Target: the HTH-type transcriptional regulator CrgA.

Target sequence: MKTTIDELLAFAAVVDTGSITAAAEHLGLTVSATSRTLSRLEEKLQTTLLRRTTRRLELTEEGAAFLQHARAILSMMDEAEEQMAARRMRPFGRLRVDAATPFMLHVIVPLVEGFRLRYPEVELELNSNEGIIDLIEKRTDVAFRIGALKDSTLHARPIGTSRIRVLASPDYLQRHGTPTKVEQLAGHALLGFTQPDSLNDWPLRDNDGDTVHIKPTIASSSGETLRSLALAGQGIVCLSDFMTRADRQAGRLVPLFARQTLDVRQSINAVYYRNTALASRITCFVDHVVGVLGSKPFDEQT

Starting minibinder sequence: RDLTADELQREIREEFRDYRDFRDARVWRENGRLMIELRKRDGERQEMYTRRVNRDQLSRVFFQIAMYL

In silico complex, binder last:
């Protein structure tokens, strides 16, 4: 065997980053060492894999063909190393987790201490989807998604289901009256979502059906903002149990329309890349979440 | 070879055209980046970027996009 893993790593990194300089930084090598490693690979193969144009490196046809083999070999190597690390139960490295702010704050954050004590070598990065996402250099490793998943090549792991409820603060109700009929909502301040519009379909049975589409008096892109507005007495909201449990237990938010509210639930899943079996830190994190939360994590009866 | 913004836009539209929640994607170049805006059928938008994408990287790009659809 003429070629080395280091040569394959250098080649793939240069292709992935588009420059020898960026590849060298990613690899923890000097630019000159990276360049020499690529030259050795091409010399051993007696083939030009990359050619320089005016402002960038490009793959040759031979480079594209070899790249497929190089990626397969590197993937197998990563898989083997991850399997060995999994036997030791010592996952390490950066883990980038994405979740909407309410799920991050009310579900993920409370379990972080236990995870860090158990897996101190994992470097957690917790992101909510409020900024521009870097698709390649700072890719998300695992996302917690609320809602049905469909037609995805990602692995999806069920976390649980969470009921949605119509809620208001006692202070709001004292000032504006407690509605007892669904049609009375038209006289109240309603806290709803800017998007998607389907989140403004409240699970209330009325004469017209099993869903009432509200027009928000105040709208927000974040359920956490809507929760805070409801706690501040600014209106009636429909939010999921996972984010309101403490407020409901303390009486700071009270359910409305208990008899007219249908049992509508949001599914919650962890999603991650199918071929990241090499990423024991992902499976250990998801296992930790599932283990701490249990089988019916968002139900009232526990 | 690196894809142009128009080529990447076509590739994303083709890959996700049968996804229920996908409405459209727009791709443009800005300040040395390929900017990507996903538009979902429910009206939600998601912005993403990368510097370059070649055809060997498309599956990675598609997997990241799928996480947000």
């Amino acid at each position: 065997m003429k070629t080395t893993i280091d040569e394959l790593l250098a080649f793939a990194a240069v292709v992935d980053t588009g420059s020898i300089t960026a590849a060298a930084e990613h690899l923890g090598l000097t630019v000159s060492a990276t360049s020499r490693t690529l030259s050795r690979l091409e010399e051993k193969l007696q083939t030009t894999l990359l050619r320089r144009t005016t402002r960038r490196l490009e793959l040759t046809e031979e480079g594209a063909a070899f790249l497929q083999h190089a990626r397969a070999i590197l993937s197998m190597m990563d898989e083997a190393e991850e399997q060995m690390a999994a036997r030791r139960m010592r996952p390490f490295g950066r883990l980038r987790v994405d979740a909407a702010t309410p799920f991050m704050l009310h579900v993920i954050v409370p379990l972080v201490e236990g995870f860090r004590l158990r897996y101190p070598e994992v470097e957690l990065e917790l992101n909510s989807n409020e900024g521009i996402i870097d698709l390649i250099e700072k890719r998300t490793d695992v996302a917690f998604r609320i809602g049905a998943l469909k037609d995805s090549t990602l692995h999806a792991r069920p976390i649980g289901t969470s009921r949605i409820r119509v809620l208001a603060s006692p202070d709001y109700l004292q000032r504006h009256g407690t509605p007892t009929k669904v049609e009375q909502l038209a006289g109240h301040a309603l806290l709803g979502f800017t998007q998607p519009d389907s989140l403004n379909d409240w699970p209330l049975r009325d004469n017209d059906g099993d869903t009432v589409h509200i027009k928000p008096t105040i709208a927000s892109s974040s359920g956490e903002t809507l929760r805070s507005l409801a706690l501040a007495g600014q209106g009636i909201v429909c939010l999921s149990d996972f984010m309101t449990r403490a407020d409901r237990q303390a009486g700071r938010l009270v359910p409305l329309f208990a008899r007219q509210t249908l049992d509508v639930r949001q599914s919650i899943n962890a999603v991650y890349y199918r071929n990241t079996a090499l990423a024991s830190r992902i499976t250990c994190f998801v296992d930790h979440v599932v283990g701490v939360l249990g089988s019916k994590p968002f139900d009232e009866q526990t | 070879r690196d894809l142009t913004a128009d080529e990447l836009q076509r590739e994303i539209r083709e890959e996700f055209r049968d996804y229920r929640d996908f409405r459209d994607a727009r791709v443009w170049r800005e300040n040395g980046r390929l900017m990507i805006e996903l538009r979902k059928r429910d009206g939600e938008r998601q912005e993403m970027y990368t510097r370059r994408v070649n055809r060997d990287q498309l599956s990675r790009v598609f997997f990241q996009i799928a996480m947000y659809l």

All structures were computed and all binding outcomes were inferred from them; nothing was measured.

## Step 1: Ala66Ile + Leu69Phe

Mutant Ala66Ile + Leu69Phe; predicted binding to CrgA was diminished relative to the starting design, which remained the baseline. Ala66, in the binder's second helix, had rested against target Leu154, while the binder's terminal Leu69 had only grazed target Arg145. The variant could not be placed reliably on the target. The larger side chains may have crowded this end of the helix, but neither was tested alone.

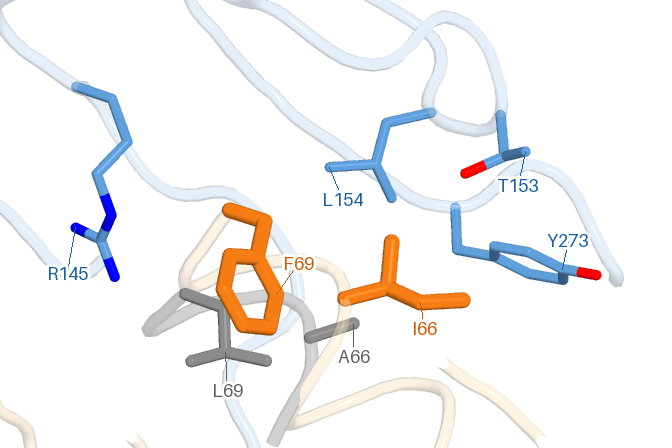
Ala66Ile + Leu69Phe near target Arg145 and Leu154, with old side chains in gray, new ones in orange and target residues in blue. Dashes in these pictures mark polar contacts in a single prediction; a bond that most other predictions lack is treated as absent in the text.

## Step 2: Arg45His + Gln64Glu

As a variant of the baseline, Arg45His + Gln64Glu was predicted to be a weaker binder and was dropped. Arg45, in the binder's third strand, had made only marginal contact with target Gln195. Gln64, in its second helix, had lain against target Leu135 and Arg139 and hydrogen-bonded to the backbone of Thr140. No dependable binding mode emerged. Glutamate lacks glutamine's amide hydrogen-bond donor, a possible cause that this pair could not isolate.

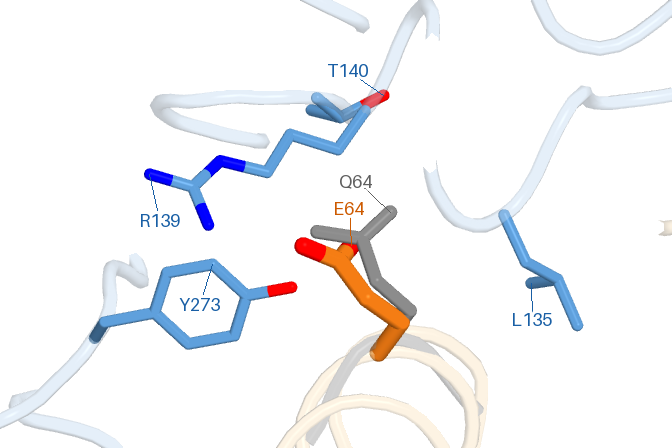
Gln64Glu, with the variant laid onto the earlier design's pose, beside target Leu135, Arg139 and Thr140.

## Step 3: Tyr19Gly + Met67Arg

Entry Tyr19Gly + Met67Arg — predicted effect: unfavorable for binding. Binder loop residue Tyr19 had leaned on target Asp151, and Met67, in the second helix, had nestled among target Thr140, Leu154, Val271 and Tyr272. The variant's placement was uncertain, and it was discarded. Glycine removed the ring, and arginine brought a charge to a largely nonpolar pocket; either could have been costly.

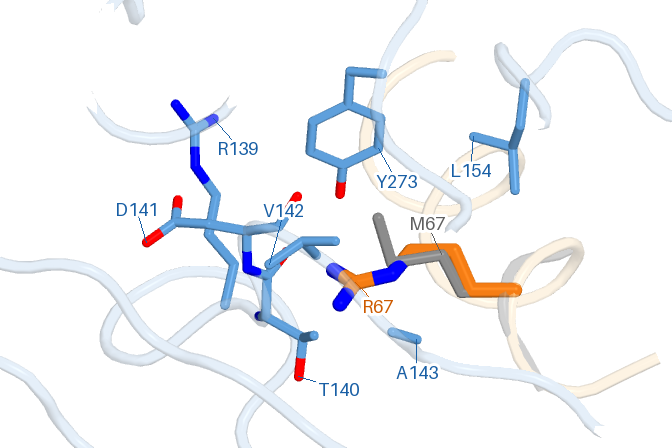
Met67Arg, with the variant laid onto the earlier design's pose, among target Thr140, Ala143 and Leu154.

## Step 4: Arg60Met + Met67Leu

The Arg60Met + Met67Leu variant showed better predicted binding and became the baseline. Arg60, in the binder's second helix, had sat near the like charge of target Arg71. The neutral methionine instead settled against target Arg139 and Tyr273, and binder Ser59 also reached Tyr273. Binder Leu67 kept the contact with target Thr140 and the backbone hydrogen bond to Arg145, but exchanged Leu154, Val271 and Tyr272 for Ala143.

Relief of charge repulsion plausibly helped, although the two mutations were not separated. The gain came despite the binder's strands losing some contacts with target Ile132 and Ile133.

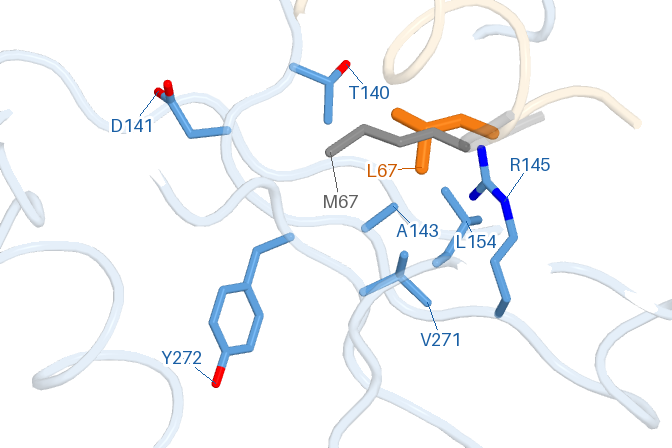
Met67Leu among target Thr140, Ala143, Arg145, Leu154 and Val271.

## Step 5: Tyr49Phe

Mutant Tyr49Phe; computed binding was essentially preserved, and the baseline kept tyrosine. In the binder's third strand, either ring lay over target Ile132 and Ile133, with a backbone hydrogen bond to Leu135. Phenylalanine added contact with target Asp134, and the strand regained backbone pairing with Ile133, without clear benefit. The hydroxyl therefore seemed dispensable.

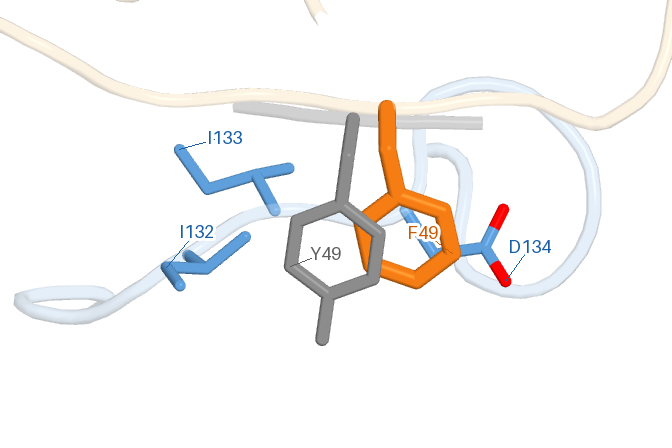
Tyr49Phe beside target Ile132, Ile133 and Asp134.

## Step 6: Met60His + Leu67Lys

Compared with the baseline, Met60His + Leu67Lys was modelled as a far weaker binder and was set aside. Two nonpolar helix residues were replaced: Met60, which had met target Arg139 and Tyr273, and Leu67, which had met target Thr140 and Ala143. No trustworthy complex resulted. Lysine would probably have been partly buried near the positive charge of target Arg145, though histidine may have contributed too.

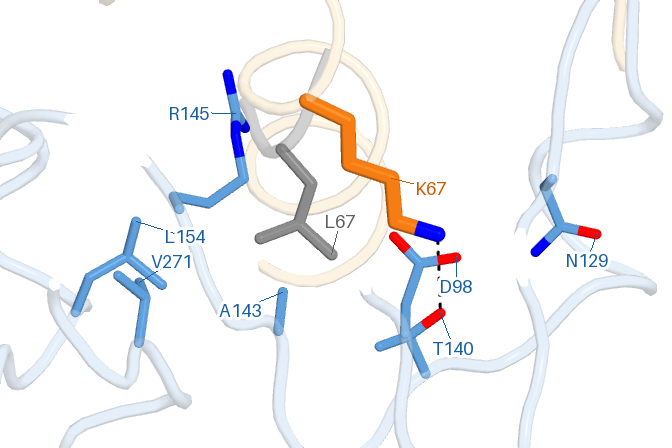
Leu67Lys near target Thr140, Ala143, Arg145 and Val271.

## Step 7: Phe63Arg + Gln64Glu

Entry Phe63Arg + Gln64Glu — computed effect: strongly unfavorable for binding. Binder Phe63 had projected from the second helix into a hydrophobic patch of target Leu154, Val271, Tyr272 and Tyr273, and its neighbor Gln64 had bonded to the backbone of target Thr140. The variant found no convincing orientation and was not kept. Arginine probably suited that patch poorly, but Gln64Glu had also featured in the setback of step 2, so the cause stayed unresolved.

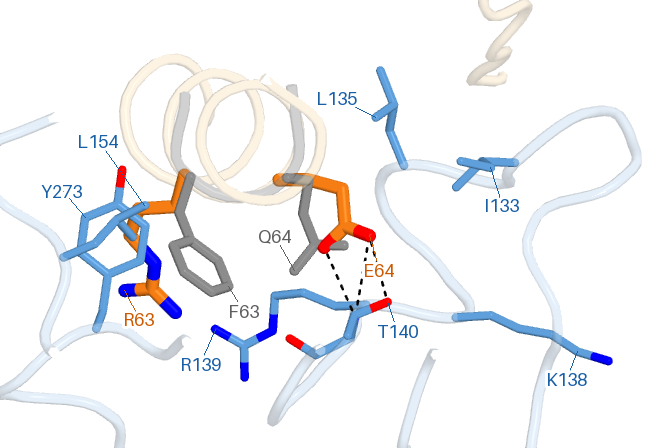
Phe63Arg + Gln64Glu near target Arg139, Thr140, Leu154 and Tyr273.

## Step 8: Leu67Gln

The Leu67Gln variant showed much poorer predicted binding, so leucine stayed. Binder Leu67 had fitted against target Thr140 and Ala143; with glutamine, the binder could no longer be positioned with confidence. The two side chains are similar in size, so this single mutation pointed to polarity. An amide presumably paid too much for shedding water in this pocket.

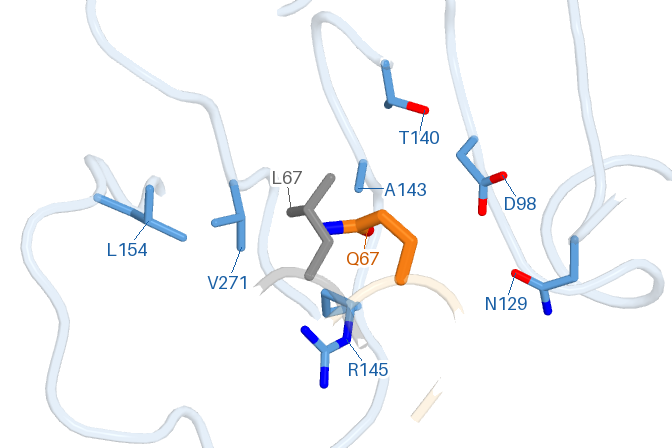
Leu67Gln among target Thr140, Ala143, Arg145 and Leu154.

## Step 9: Gln46Lys + Gln64Trp

Mutant Gln46Lys + Gln64Trp; modelled binding was greatly diminished, and the baseline stood. Gln46, in the binder's third strand, had hydrogen-bonded to the backbone of target Glu130, whereas lysine merely brushed that loop. Binder Trp64 spread across target Ile133, Leu135, Arg139 and Thr140 but lacked glutamine's bond to the Thr140 backbone. Binder Leu67 also lost touch with Thr140. Broader contact apparently did not make up for the missing hydrogen bonds.

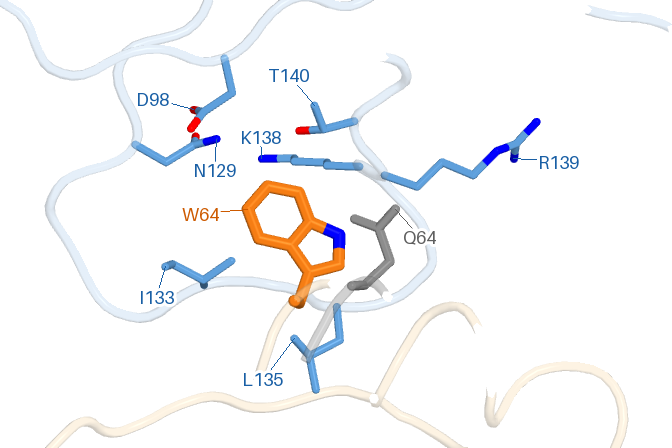
Gln64Trp beside target Ile133, Leu135, Arg139 and Thr140.

## Step 10: Tyr49Phe + Met60Lys

As a variant of the baseline, Tyr49Phe + Met60Lys was expected to bind more weakly and was not adopted. Binder Phe49 made the same contacts as in step 5, where it had been neutral, which implicated Lys60. In place of methionine's packing against target Arg139 and Tyr273, lysine put a positive charge beside Arg139, probably causing repulsion. Binder Ser59 and Leu67 also lost their respective contacts with target Tyr273 and Ala143.

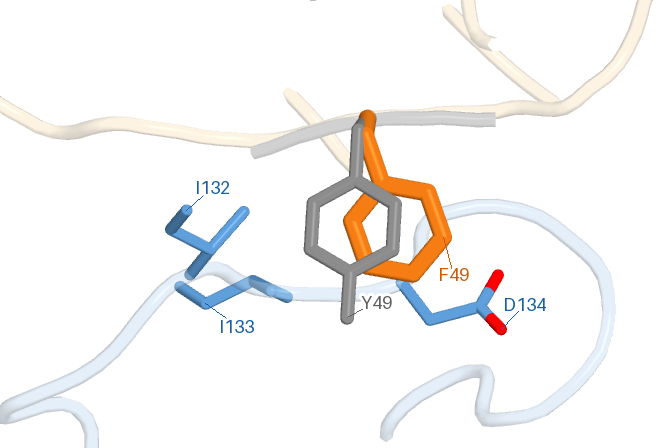
Tyr49Phe, with the old binder laid onto the new pose, beside target Ile132, Ile133 and Asp134.

## Step 11: Glu47Arg + Met48His

Entry Glu47Arg + Met48His — predicted effect: favorable for binding. Both mutations, in the binder's third strand, were carried forward. Glu47 had scarcely reached target Gly131, whereas Arg47 lay against target Ile132. His48 retained methionine's contact with target Leu135 and added Ile133.

Elsewhere, binder Thr50 met target Ile136, binder Ile65 met target Leu135, and binder Tyr68 hydrogen-bonded to target Asn129. The pair seemed to seat the strand more closely along this hydrophobic loop, with no salt bridge from the new arginine. Neither mutation could be credited alone.

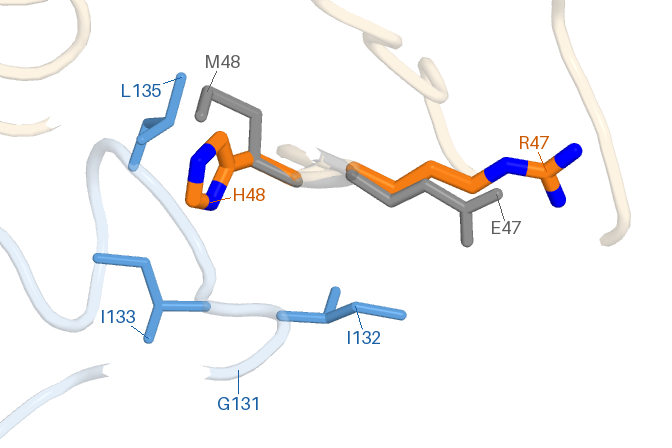
Glu47Arg + Met48His, with the old binder laid onto the new pose, along target Gly131, Ile132, Ile133 and Leu135.

## Step 12: Phe63Trp + Leu67Gln

The Phe63Trp + Leu67Gln variant showed poorer computed binding and was dropped. Binder Trp63 stayed against target Val271, Tyr272 and Tyr273 and bonded to the Tyr272 backbone, but traded Leu154 for Thr140. Binder Gln67 hydrogen-bonded to target Arg145 while giving up leucine's contacts with Thr140, Ala143 and Val271. In light of step 8, that lost packing was the likelier cause.

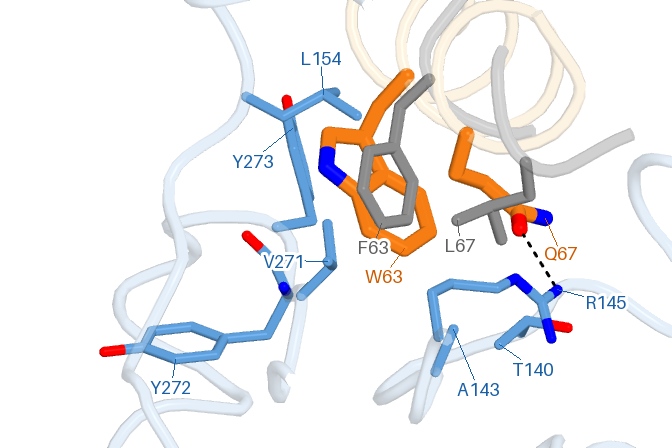
Phe63Trp + Leu67Gln among target Thr140, Arg145, Val271, Tyr272 and Tyr273.

## Step 13: Leu67Phe

Mutant Leu67Phe; predicted binding was sharply diminished, and leucine was retained. The ring still touched target Ala143, but lay against Asp98 and Arg145 instead of Thr140 and Val271. Binder His48, Ser59 and Phe63 lost contact with target Ile133, Tyr273 and Val271, respectively. Hydrophobicity alone seemed insufficient here: the bulky, rigid ring probably fitted badly and shifted the rest of the interface.

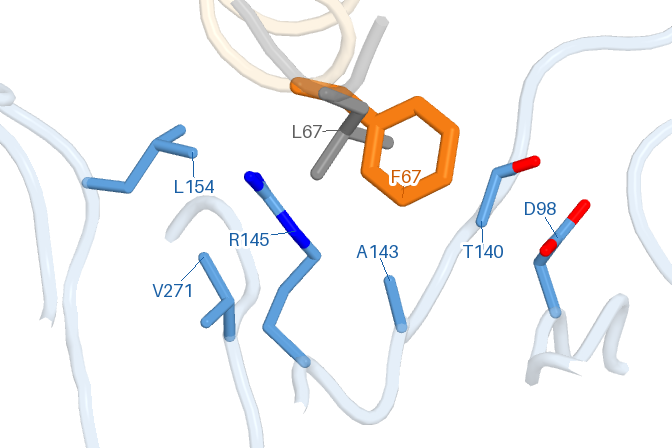
Leu67Phe near target Asp98, Thr140, Ala143, Arg145 and Val271.

## Step 14: Tyr19Asn

Relative to the baseline, Tyr19Asn was predicted to be about as effective a binder, and it was not taken up. Binder Tyr19 had rested on target Asp151, which the shorter asparagine hardly reached. Binder Thr50 gained a hydrogen bond to target Asp134, while binder Tyr68 lost its bond to target Asn129. The ring on this loop appeared to matter little.

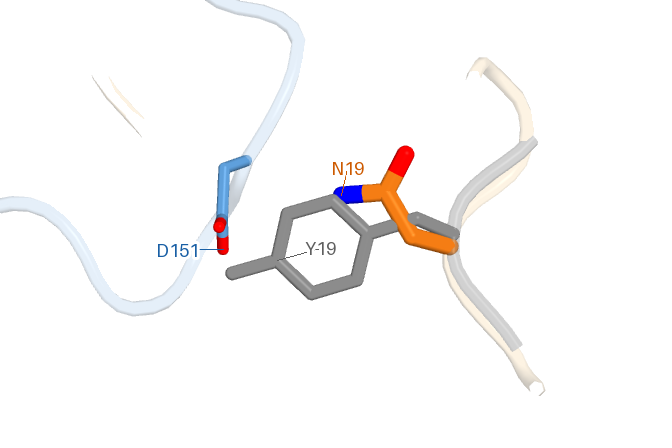
Tyr19Asn, with the old binder laid onto the new pose, near target Asp151.

## Step 15: Glu44Lys + Ser59Val

Entry Glu44Lys + Ser59Val — modelled effect: roughly neutral for binding, leaving the baseline unchanged. Lys44, in the binder's third strand, hydrogen-bonded to target Gln195, which glutamate had only skimmed. On the binder's helix, Val59 touched target Tyr273 as serine had. Binder Thr50 gained a bond to target Asp134, and binder Gln64 lost packing against target Thr140. These changes may have been minor or may have cancelled.

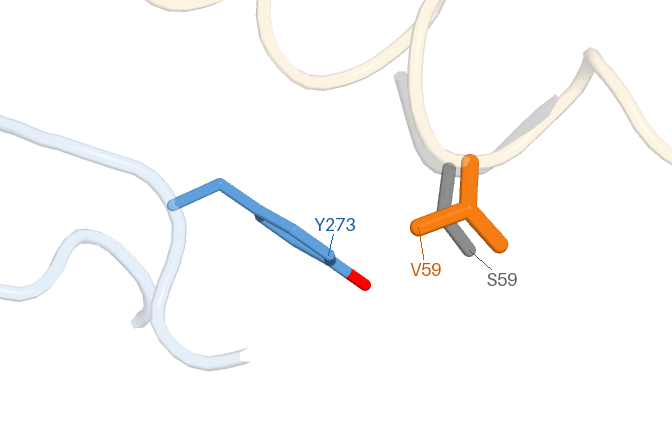
Ser59Val beside target Tyr273.

## Step 16: Tyr49Lys + Met60Glu

The Tyr49Lys + Met60Glu variant showed far poorer predicted binding and was discarded. Binder Lys49 kept the backbone pairing with target Ile133 and Leu135 but lost the ring's packing against Ile133. Binder Arg47 and Thr50 also came away from target Ile132 and Ile136. Binder Glu60 formed a salt bridge with target Arg139 in place of methionine's packing. Complementary charge apparently could not offset the lost nonpolar contact, although each mutation's share was unknown.

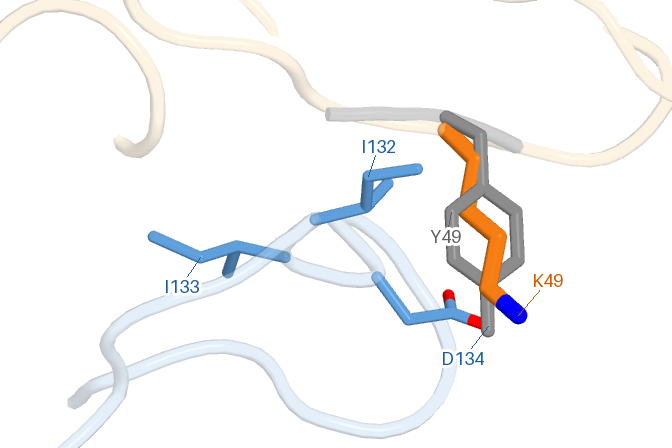
Tyr49Lys, with the old binder laid onto the new pose, beside target Ile132, Ile133 and Asp134.

## Step 17: Thr50Val

Mutant Thr50Val; predicted binding was enhanced, and the mutation was kept. At this position in the binder's third strand, both residues touched target Ile136. Valine preserved threonine's branched shape while replacing its hydroxyl with a methyl, probably a better match for isoleucine. Binder Val53 also reached Ile136, and binder His48 gained a hydrogen bond to the backbone of target Ile133, while the bond from binder Tyr68 to target Asn129 disappeared.

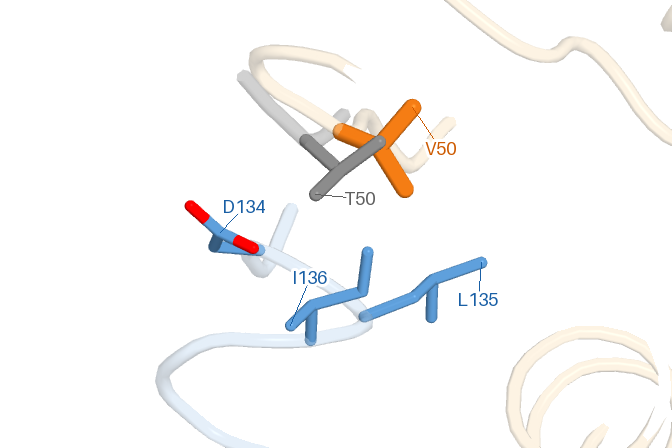
Thr50Val beside target Asp134, Leu135 and Ile136.

## Final design

The best design came from step 17 and carried Glu47Arg + Met48His + Thr50Val + Arg60Met + Met67Leu. It was predicted to bind far better than the starting design, with a confidently modelled interface.

Final sequence: RDLTADELQREIREEFRDYRDFRDARVWRENGRLMIELRKRDGERQRHYVRRVNRDQLSMVFFQIALYL

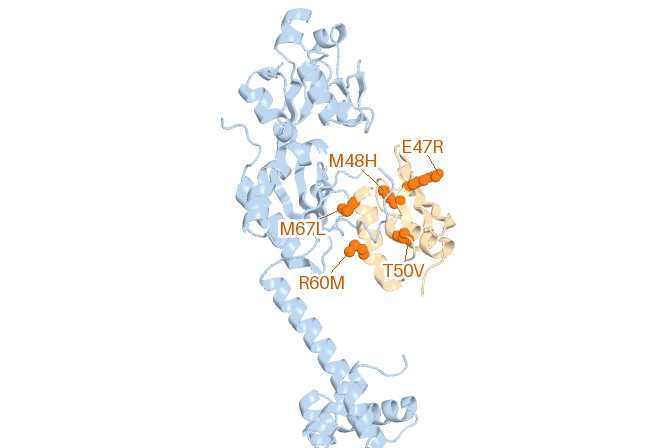
The whole final complex, with the target in pale blue, the binder in pale orange and side chains that differ from the start as orange spheres.

## What the predictions favored

The predictions favored a binder that met CrgA with a strand and a helix, mainly through nonpolar contact. The strand, at binder positions 47 to 50, followed the target loop from Ile132 to Ile136 and paired with its backbone. It did best with the Arg47 and His48 pair, an aromatic ring at 49 (tyrosine or phenylalanine) and valine rather than threonine at 50.

On the helix, the clearest preference was for a medium-sized aliphatic side chain at 67, with leucine fitting among target Thr140, Ala143 and Val271. Glutamine and phenylalanine were each very costly there. The predictions also favored neutral Met60 beside target Arg139, aromatic Phe63 on the patch around target Leu154 and Tyr273, and Gln64 bonded to the backbone of target Thr140, although that evidence came from paired mutations. Binder positions 19, 44 and 59 tolerated the changes of steps 14 and 15.

The main thing to avoid was charge at binder positions 49, 60, 63, 64 or 67: every variant that introduced one was predicted to bind worse, though each carried a second mutation. New hydrogen bonds or salt bridges did not rescue variants that gave up close nonpolar packing at 49 or 67.